# Nanobody design against a bacterial cyclase

Target cyclase: MPFVVRIEHSVPSFEKWKQAFDGDPADRKGSGVRRYQILRPQDDPNYVMIDLEFDTAGDAERFLRALERIWSGAGKAFMHNARARVAARVEAKEL

Starting nanobody, numbered sequentially rather than by an antibody scheme: DVQLVESGGGLVQAGGSLRLSCAASGFTSGITVMYWGRQAPGKGREWVSGIISGLGSIAYASSVKGRFTISRDNAKNTLYLQMNNLKPEDTALYYCVKQVVTVDDDGDVEDDIEYWGQGTQVTVSS

Modelled complex:
């Protein structure tokens, strides 16, 4: 059953953020990420919603804890209006 | 082993620009941050700007926001700092750092390790 770390925060420039996101030298697969999607509110183009999918709740929770450790150093400086949480995928269907 | 080598420092007049590079080598696992810090003569270390690997998150210290731009070239595994509108108070030894964080099965931080470069000197004359 897939588990999701949902990350949301403001960005000064979506294009610059996306370049940095795409430029990741680390293997997201090696961190346990199986799939991801990026959503962008229609009414706030300088805000991002990122869903990272993991196989287990434990992997998702460890990822979130590591992210929280990183945020505690320069916290608000890294993320404007940032929040993250683990969620279980209850249902996904095509109609 | 992880190694970080900074370059691009030098002497520049106020209002000028410099681009710093940090070439990274070696493998690490876990969530990582690459960041620039600086230390002016007789002062403590100041965190300047960083990127969280894999998430695209970028942050700047308030003292450099709008003047400095951090970026990364994945093909070269190199971190950059473009410094514009330099001021004499930007004079410092600039160093790059790679921070690696891992968490164990109990949810506790297992490792929080920083790898440091030796730094490159930036001197801004008035």
């Amino acid at each position: 059953m897939p588990f999701v770390v949902r990350i949301e925060h403001s960005v000064p420039s979506f294009e610059k953020w996306k370049q940095a996101f795409d430029g990741d030298p680390a293997d997201r697969k090696g961190s346990g990420v199986r799939r991801y999607q990026i959503l962008r509110p229609q009414d706030d183009p300088n805000y991002v919603m990122i869903d990272l999918e993991f196989d287990t709740a434990g992997d998702a929770e460890r990822f979130l804890r590591a992210l929280e450790r990183i945020w505690s150093g320069a916290g608000k400086a890294f993320m404007h209006n940032a929040r993250a949480r683990v969620a279980a995928r209850v249902e996904a269907k095509e109609l | 082993d992880v190694q970080l080598v900074e370059s691009g420092g030098g002497l520049v007049q106020a209002g000028g620009s410099l681009r710093l590079s940090c070439a990274a080598s070696g493998f690490t696992s876990g969530i990582t941050v690459m960041y620039w810090g600086r230390q002016a003569p007789g002062k403590g270390r100041e965190w300047v700007s960083g990127i969280i690997s894999g998430l695209g998150s970028i942050a700047y210290a308030s003292s450099v926001k709008g003047r400095f731009t951090i970026s990364r070239d994945n093909a070269k595994n190199t971190l950059y700092l473009q410094m514009n509108n330099l001021k004499p108070e930007d004079t410092a030894l600039y160093y790059c750092v790679k921070q690696v964080v891992t968490v164990d099965d109990d949810g506790d931080v297992e490792d929080d390790i920083e790898y440091w470069g030796q730094g490159t000197q930036v001197t801004v004359s008035s």

Every structure and binding outcome here comes from computation rather than experiment.

## CDR2 and CDR3

In the G54A+S57M variant, the binder's predicted hold on the target is stronger than at the start. A54 keeps glycine's backbone hydrogen bond to target R28 and adds packing against R28 and F63. Where serine met only target F78, M57 also reaches H9 and W71. Either added nonpolar surface could be responsible, and the pair becomes the running best.

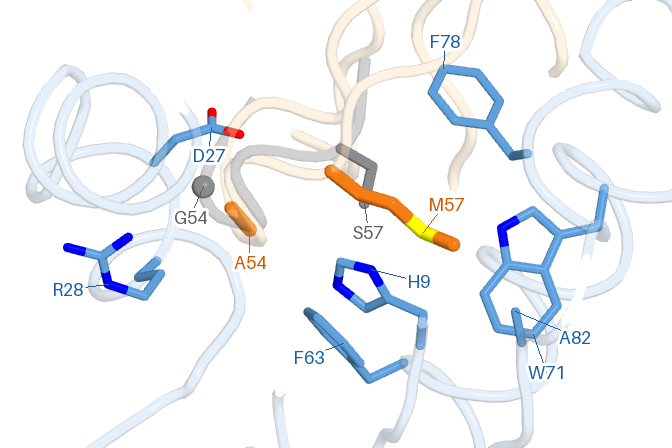
G54A+S57M near target H9, R28, F63, W71 and F78, with old side chains gray, new ones orange and target residues blue. Throughout, dashed lines are the polar contacts of just the one model drawn; the text counts only contacts that most of the models share.

Computationally, the binder carrying G50Y+D105Y compares unfavorably with the running best. Y50 rests on target F78, which glycine only grazed, but binder V33 loses F78 and A59 loses target A77. Y105 trades a salt bridge with target R62 for packing. Crowding, the missing charge or both may be the cause.

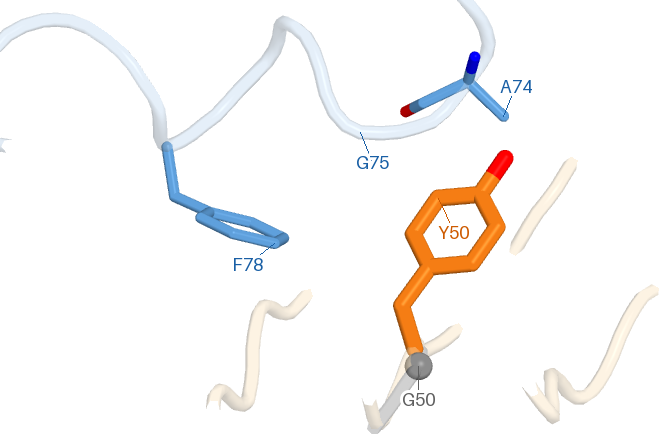
G50Y beside target A74, G75 and F78.

If V101E is introduced, the predicted verdict for binding is impairment. Valine lies against target A66, R69 and I70. Glutamate keeps A66 and I70 but loses R69, and binder D112 loses its packing there too. Despite the nearby arginine, this spot seems to suit a nonpolar side chain better than an acid.

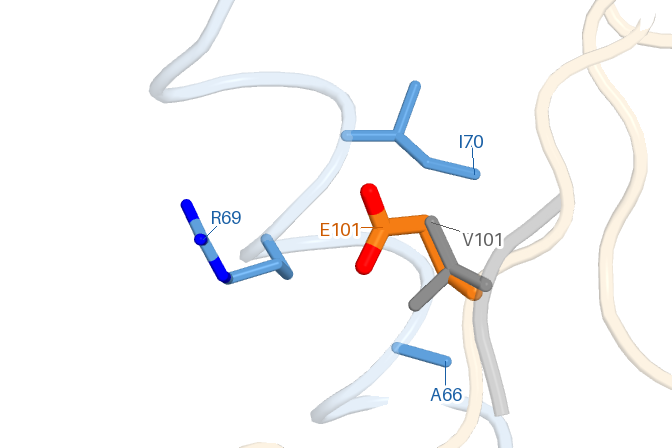
V101E beside target A66, R69 and I70.

What V109I does, basically, is leave predicted binding about as it was. Isoleucine keeps valine's contact with target R69 and extends to R65. Touching another flexible arginine apparently adds little, and V109 stays.

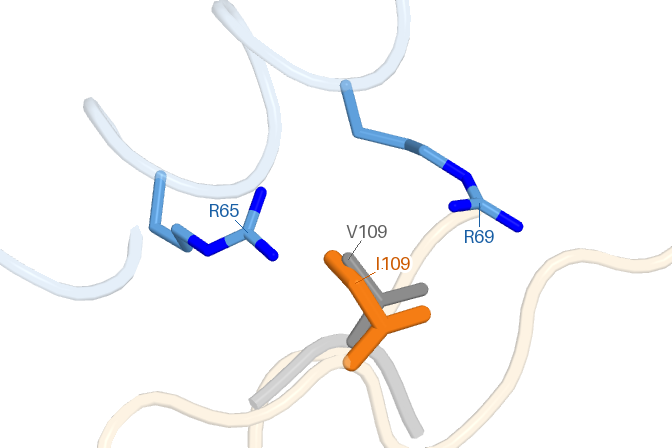
V109I beside target R65 and R69.

## The CDR2 tip and target R69

The L55F variant should bind less tightly than the running best, by prediction. Leucine sits among target I7, F63 and L67, with a backbone hydrogen bond to W17. Phenylalanine keeps these and adds target F21, I50 and L52, but binder I52 loses target I70 and binder A54 loses its packing on R28. The ring may fill the pocket at the expense of its neighbors' fit.

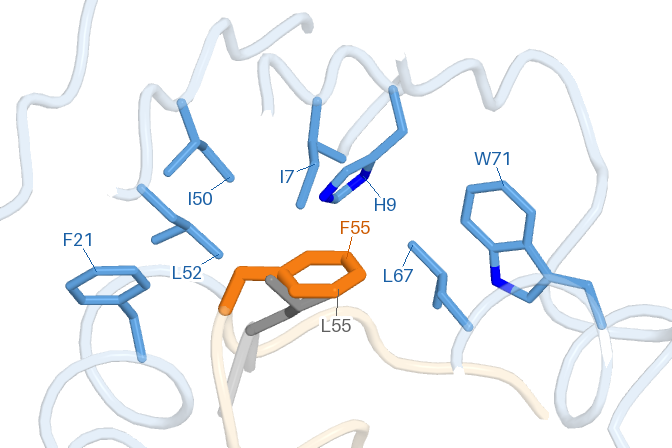
L55F among target I7, F21, I50, L52 and L67.

In the L55N+G56Y variant, the modelled hold on the target is far weaker. N55 retains only target I7, giving up F63, L67 and the hydrogen bond to W17. Y56 keeps its own backbone bond to W17 and adds target A20 and F21. A polar amide in a hydrophobic pocket is a likely cost, though the tyrosine's bulk could contribute.

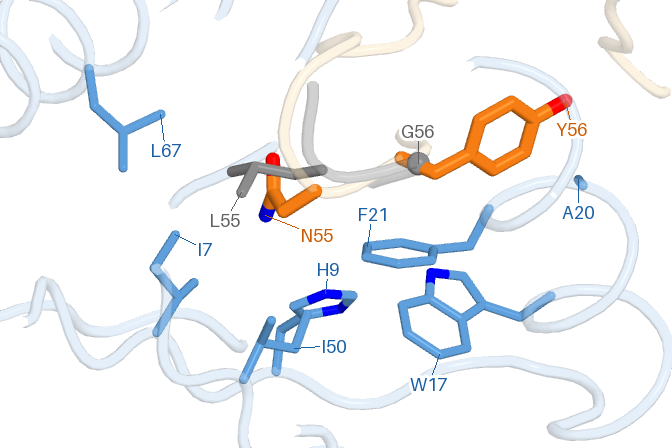
L55N+G56Y near target I7, W17, A20, F21 and L67.

The binder carrying D112S compares unfavorably with the running best in computed binding. Aspartate packs against target R69 and forms a salt bridge with it, whereas the short, neutral serine hardly reaches it. As the only change, this points to the value of that charge pair.

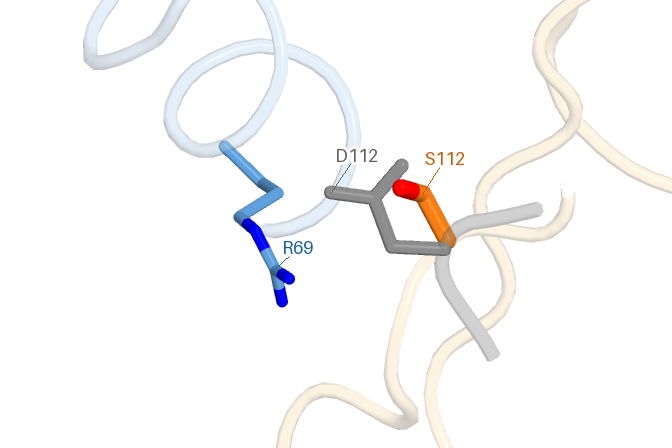
D112S beside target R69.

## Around target I70 and F78

With V33W+D104Y, the predicted verdict is essentially no change. W33 adds target A74 and G75 to valine's I70 and F78, but binder I31 loses I70 and binder W47 loses G75 and F78. Position 104 only skims target R62 either way. The tryptophan seems to redistribute packing more than improve it, and neither change is kept.

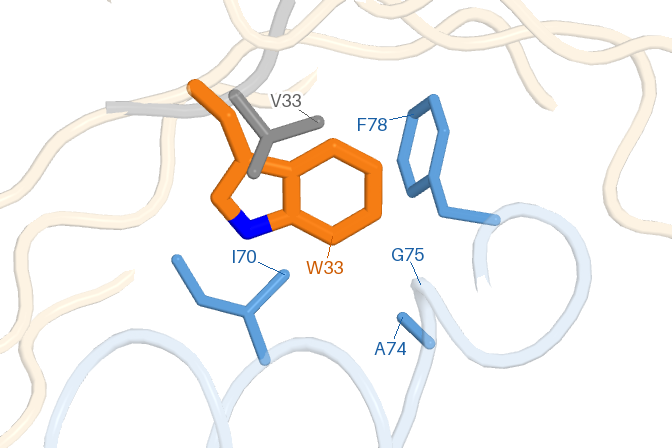
V33W beside target I70, A74, G75 and F78.

What V33A+S53L does is boost predicted binding. A33 keeps target I70 and lets go of F78, while L53 lies against target D27, as serine does in the running best. The contacts do not explain the gain or show which change supplies it. Both are carried forward in the new running best.

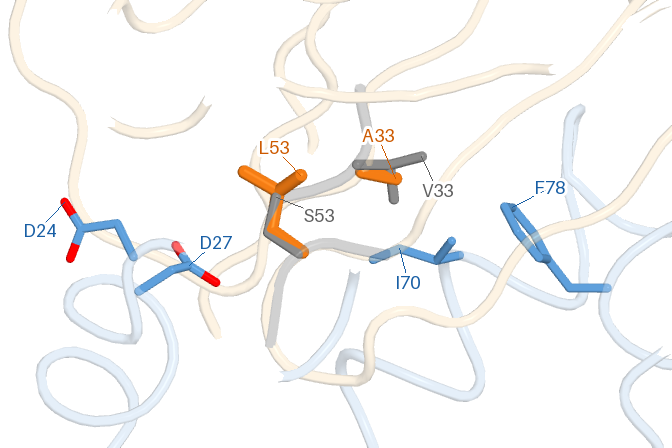
V33A+S53L near target D24, D27, I70 and F78.

The I52E variant is expected to bind about as well as the running best. Glutamate keeps isoleucine's contacts with target L67 and F78 but loses I70, while binder I31 picks up L67 and binder W47 gains a hydrogen bond to the backbone of target A74. These shifts may offset the cost of a charge in nonpolar surroundings. I52 stays.

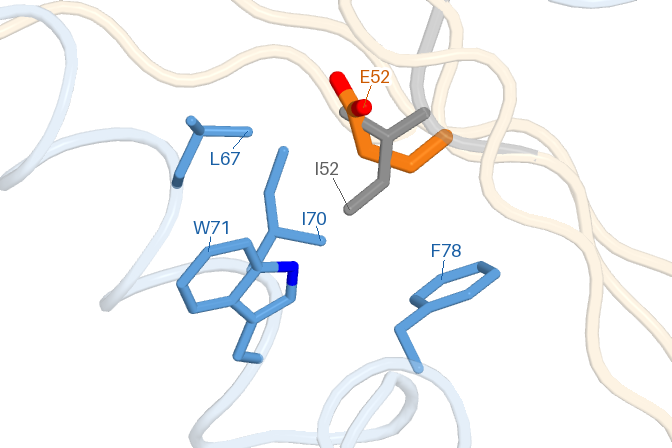
I52E among target L67, I70, W71 and F78.

## CDR1 and the neighboring loops

In the I31V+G56A variant, the predicted hold on the target is about the same. The shorter V31 keeps target F63 and A66 but loses target S31. A56 settles against target A20 and F21, which glycine only brushed, while binder L55 loses F63. Small gains and losses may cancel, and the variant is set aside.

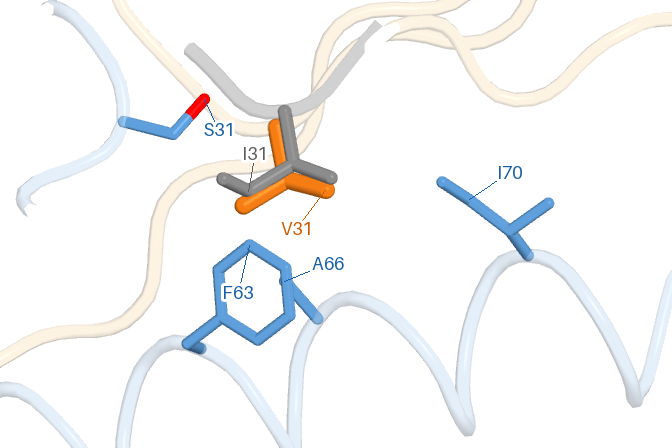
I31V beside target S31, F63, A66 and I70.

Computationally, the binder carrying I31F+A59N binds comparably to the running best. F31 exchanges target S31 for L67 and I70, while binder I52 loses L67. N59 keeps alanine's packing on target A77 and F78 and adds a hydrogen bond to the A77 backbone. The new contacts bring no evident net benefit, so neither change is adopted.

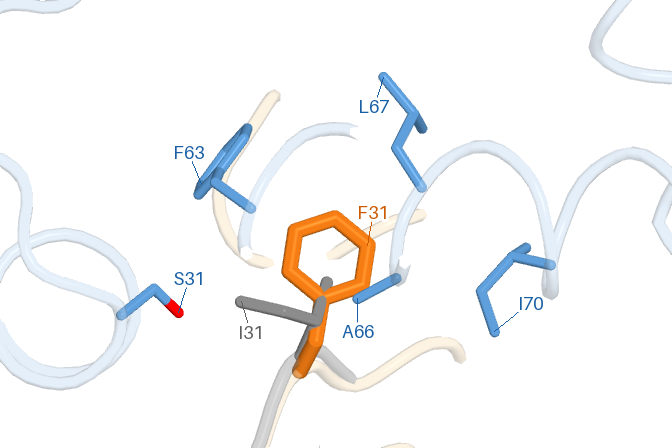
I31F beside target S31, F63, A66, L67 and I70.

If I31W+D105W is introduced, the forecast for binding is impairment. W31 meets the same target S31, F63 and A66 as isoleucine, while binder L53 and A54 lose contacts with target D27 and R28. W105 replaces the salt bridge to target R62 with packing and a backbone hydrogen bond. As with D105Y, the lost charge is a suspect, but a second change clouds the reading.

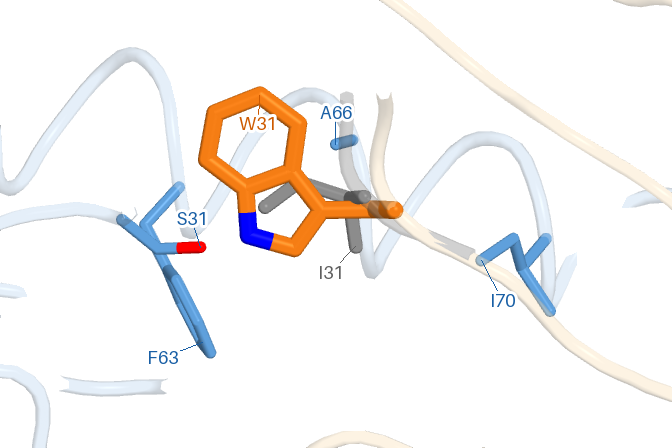
I31W beside target S31, F63, A66 and I70.

The effect of G30P+I58G is to reduce predicted binding. Position 30 remains at the fringe of target D27 and S31, and position 58 loses only a faint touch on target A20. Elsewhere, binder I31 loses target S31 and binder L55 loses F63. Direct contacts explain little; proline's rigidity or glycine's flexibility may disturb the loops.

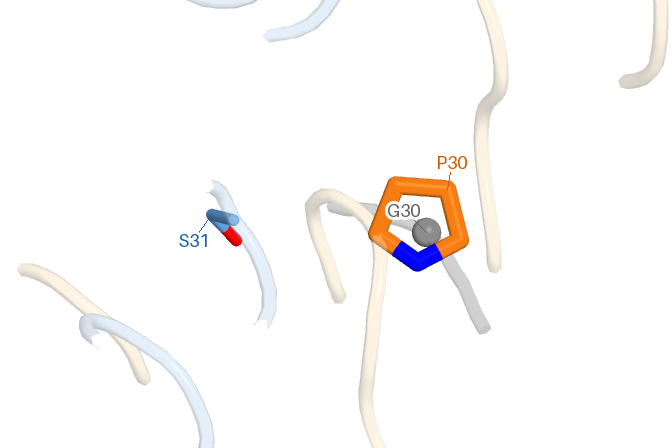
G30P near target S31.

By prediction, the I31L+M57S variant should bind about as well as the running best. L31 gives up target S31 for L67 and I70, while S57 loses target H9 and W71 and keeps F78. Either leucine compensates or methionine matters less than its reach suggests. The running best keeps I31 and M57.

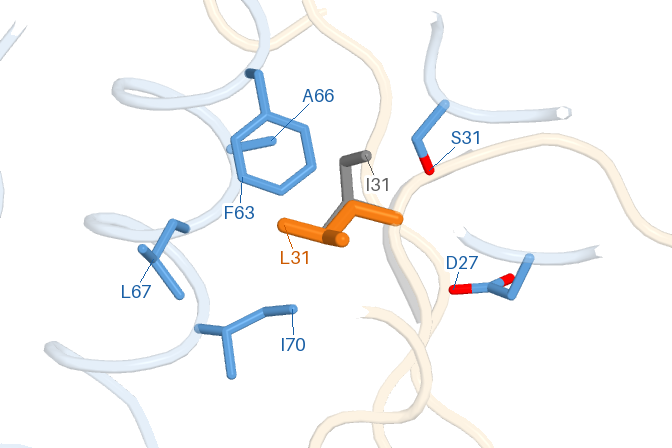
I31L beside target S31, F63, A66, L67 and I70.

## CDR2 from target R28 to F78

In the A54F+M57L variant, the computed hold on the target is weaker. F54 extends to target V33 and L52 but loses the backbone hydrogen bond that alanine makes to target D27 in the running best. Binder L53 loses D27 and binder L55 loses F63. L57 keeps methionine's partners and adds target A82. Crowding by the ring is plausible, though not isolated.

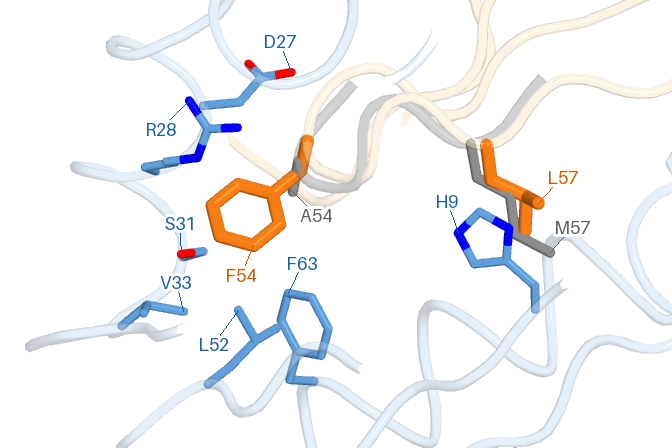
A54F+M57L near target H9, D27, R28, V33, L52 and F63.

The binder carrying I52L compares favorably with the running best in modelled binding. Leucine keeps target L67 and F78 and exchanges I70 for W71. Binder T32 gains a backbone hydrogen bond to target D27, and binder Y35 bonds to the backbone of target G75, although binder W47 loses some packing. Moving the side chain's branch point may let the surrounding residues seat better. This becomes the running best.

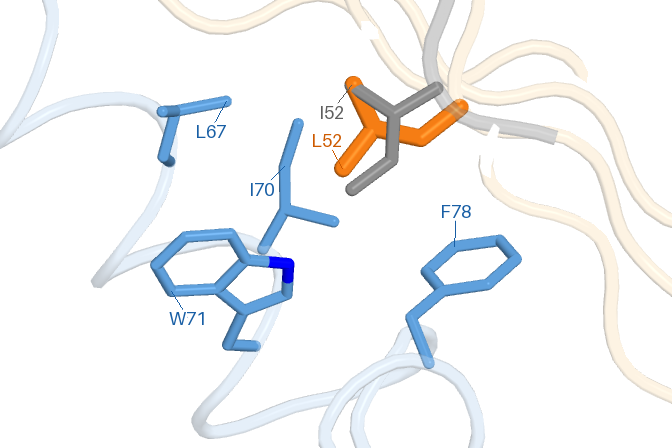
I52L among target L67, I70, W71 and F78.

With A59L+V109I, the predicted verdict is impairment. L59 keeps target F78 but loses A77; binder W47 loses its hydrogen bond to target A74, and binder L55 loses W71. I109 again adds target R65. Since V109I alone made little difference on an earlier background, L59 is the likelier cause.

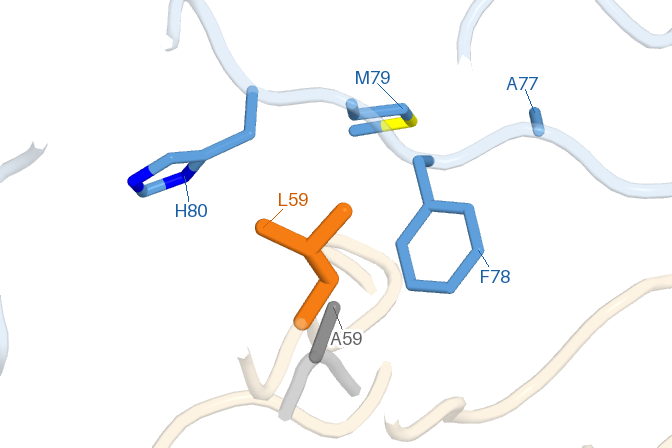
A59L beside target A77, F78, M79 and H80.

## What the target wants

The overall best carries V33A+I52L+S53L+G54A+S57M. Its modelled interface is confident, and its predicted binding is far better than the starting design's.

Its sequence is: DVQLVESGGGLVQAGGSLRLSCAASGFTSGITAMYWGRQAPGKGREWVSGILLALGMIAYASSVKGRFTISRDNAKNTLYLQMNNLKPEDTALYYCVKQVVTVDDDGDVEDDIEYWGQGTQVTVSS

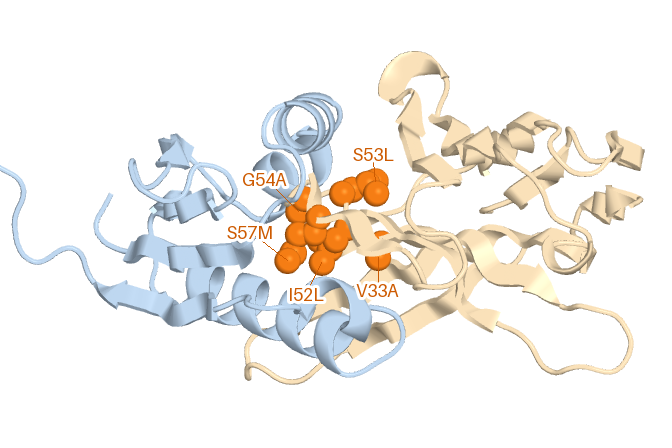
The final complex, with the target pale blue, the binder pale orange and side chains that differ from the start as orange spheres.

The predictions favor a CDR2 of small to medium nonpolar side chains. Binder L55 fits among target I7, L67 and W71, and binder L52 against L67, W71 and F78. Alanine suits binder position 54, by target R28 and F63. Binder M57 spans target H9, W71 and F78, though its own contribution is unresolved, as are those of A33 and L53, which help as a pair. Binder position 59 appears to need a compact residue that preserves contact with target A77.

Along the target helix from R62 to I70, the predictions favor nonpolar valine at binder position 101 and an acid at 112 to pair with R69. Keeping binder D105 is prudent on weaker evidence, and its salt bridge to R62 is not among the final model's contacts. Binder position 31 accepts valine, leucine or phenylalanine in the pairs tried, and 109 accepts isoleucine.

The clearest changes to avoid are phenylalanine at binder 55, glutamate at 101 and serine at 112. Asparagine at 55 with tyrosine at 56 gives the largest predicted loss, and aromatic residues at 50 or 54 are suspect from paired changes. Bulk that adds contacts while displacing neighbors repeatedly fails to improve predicted binding.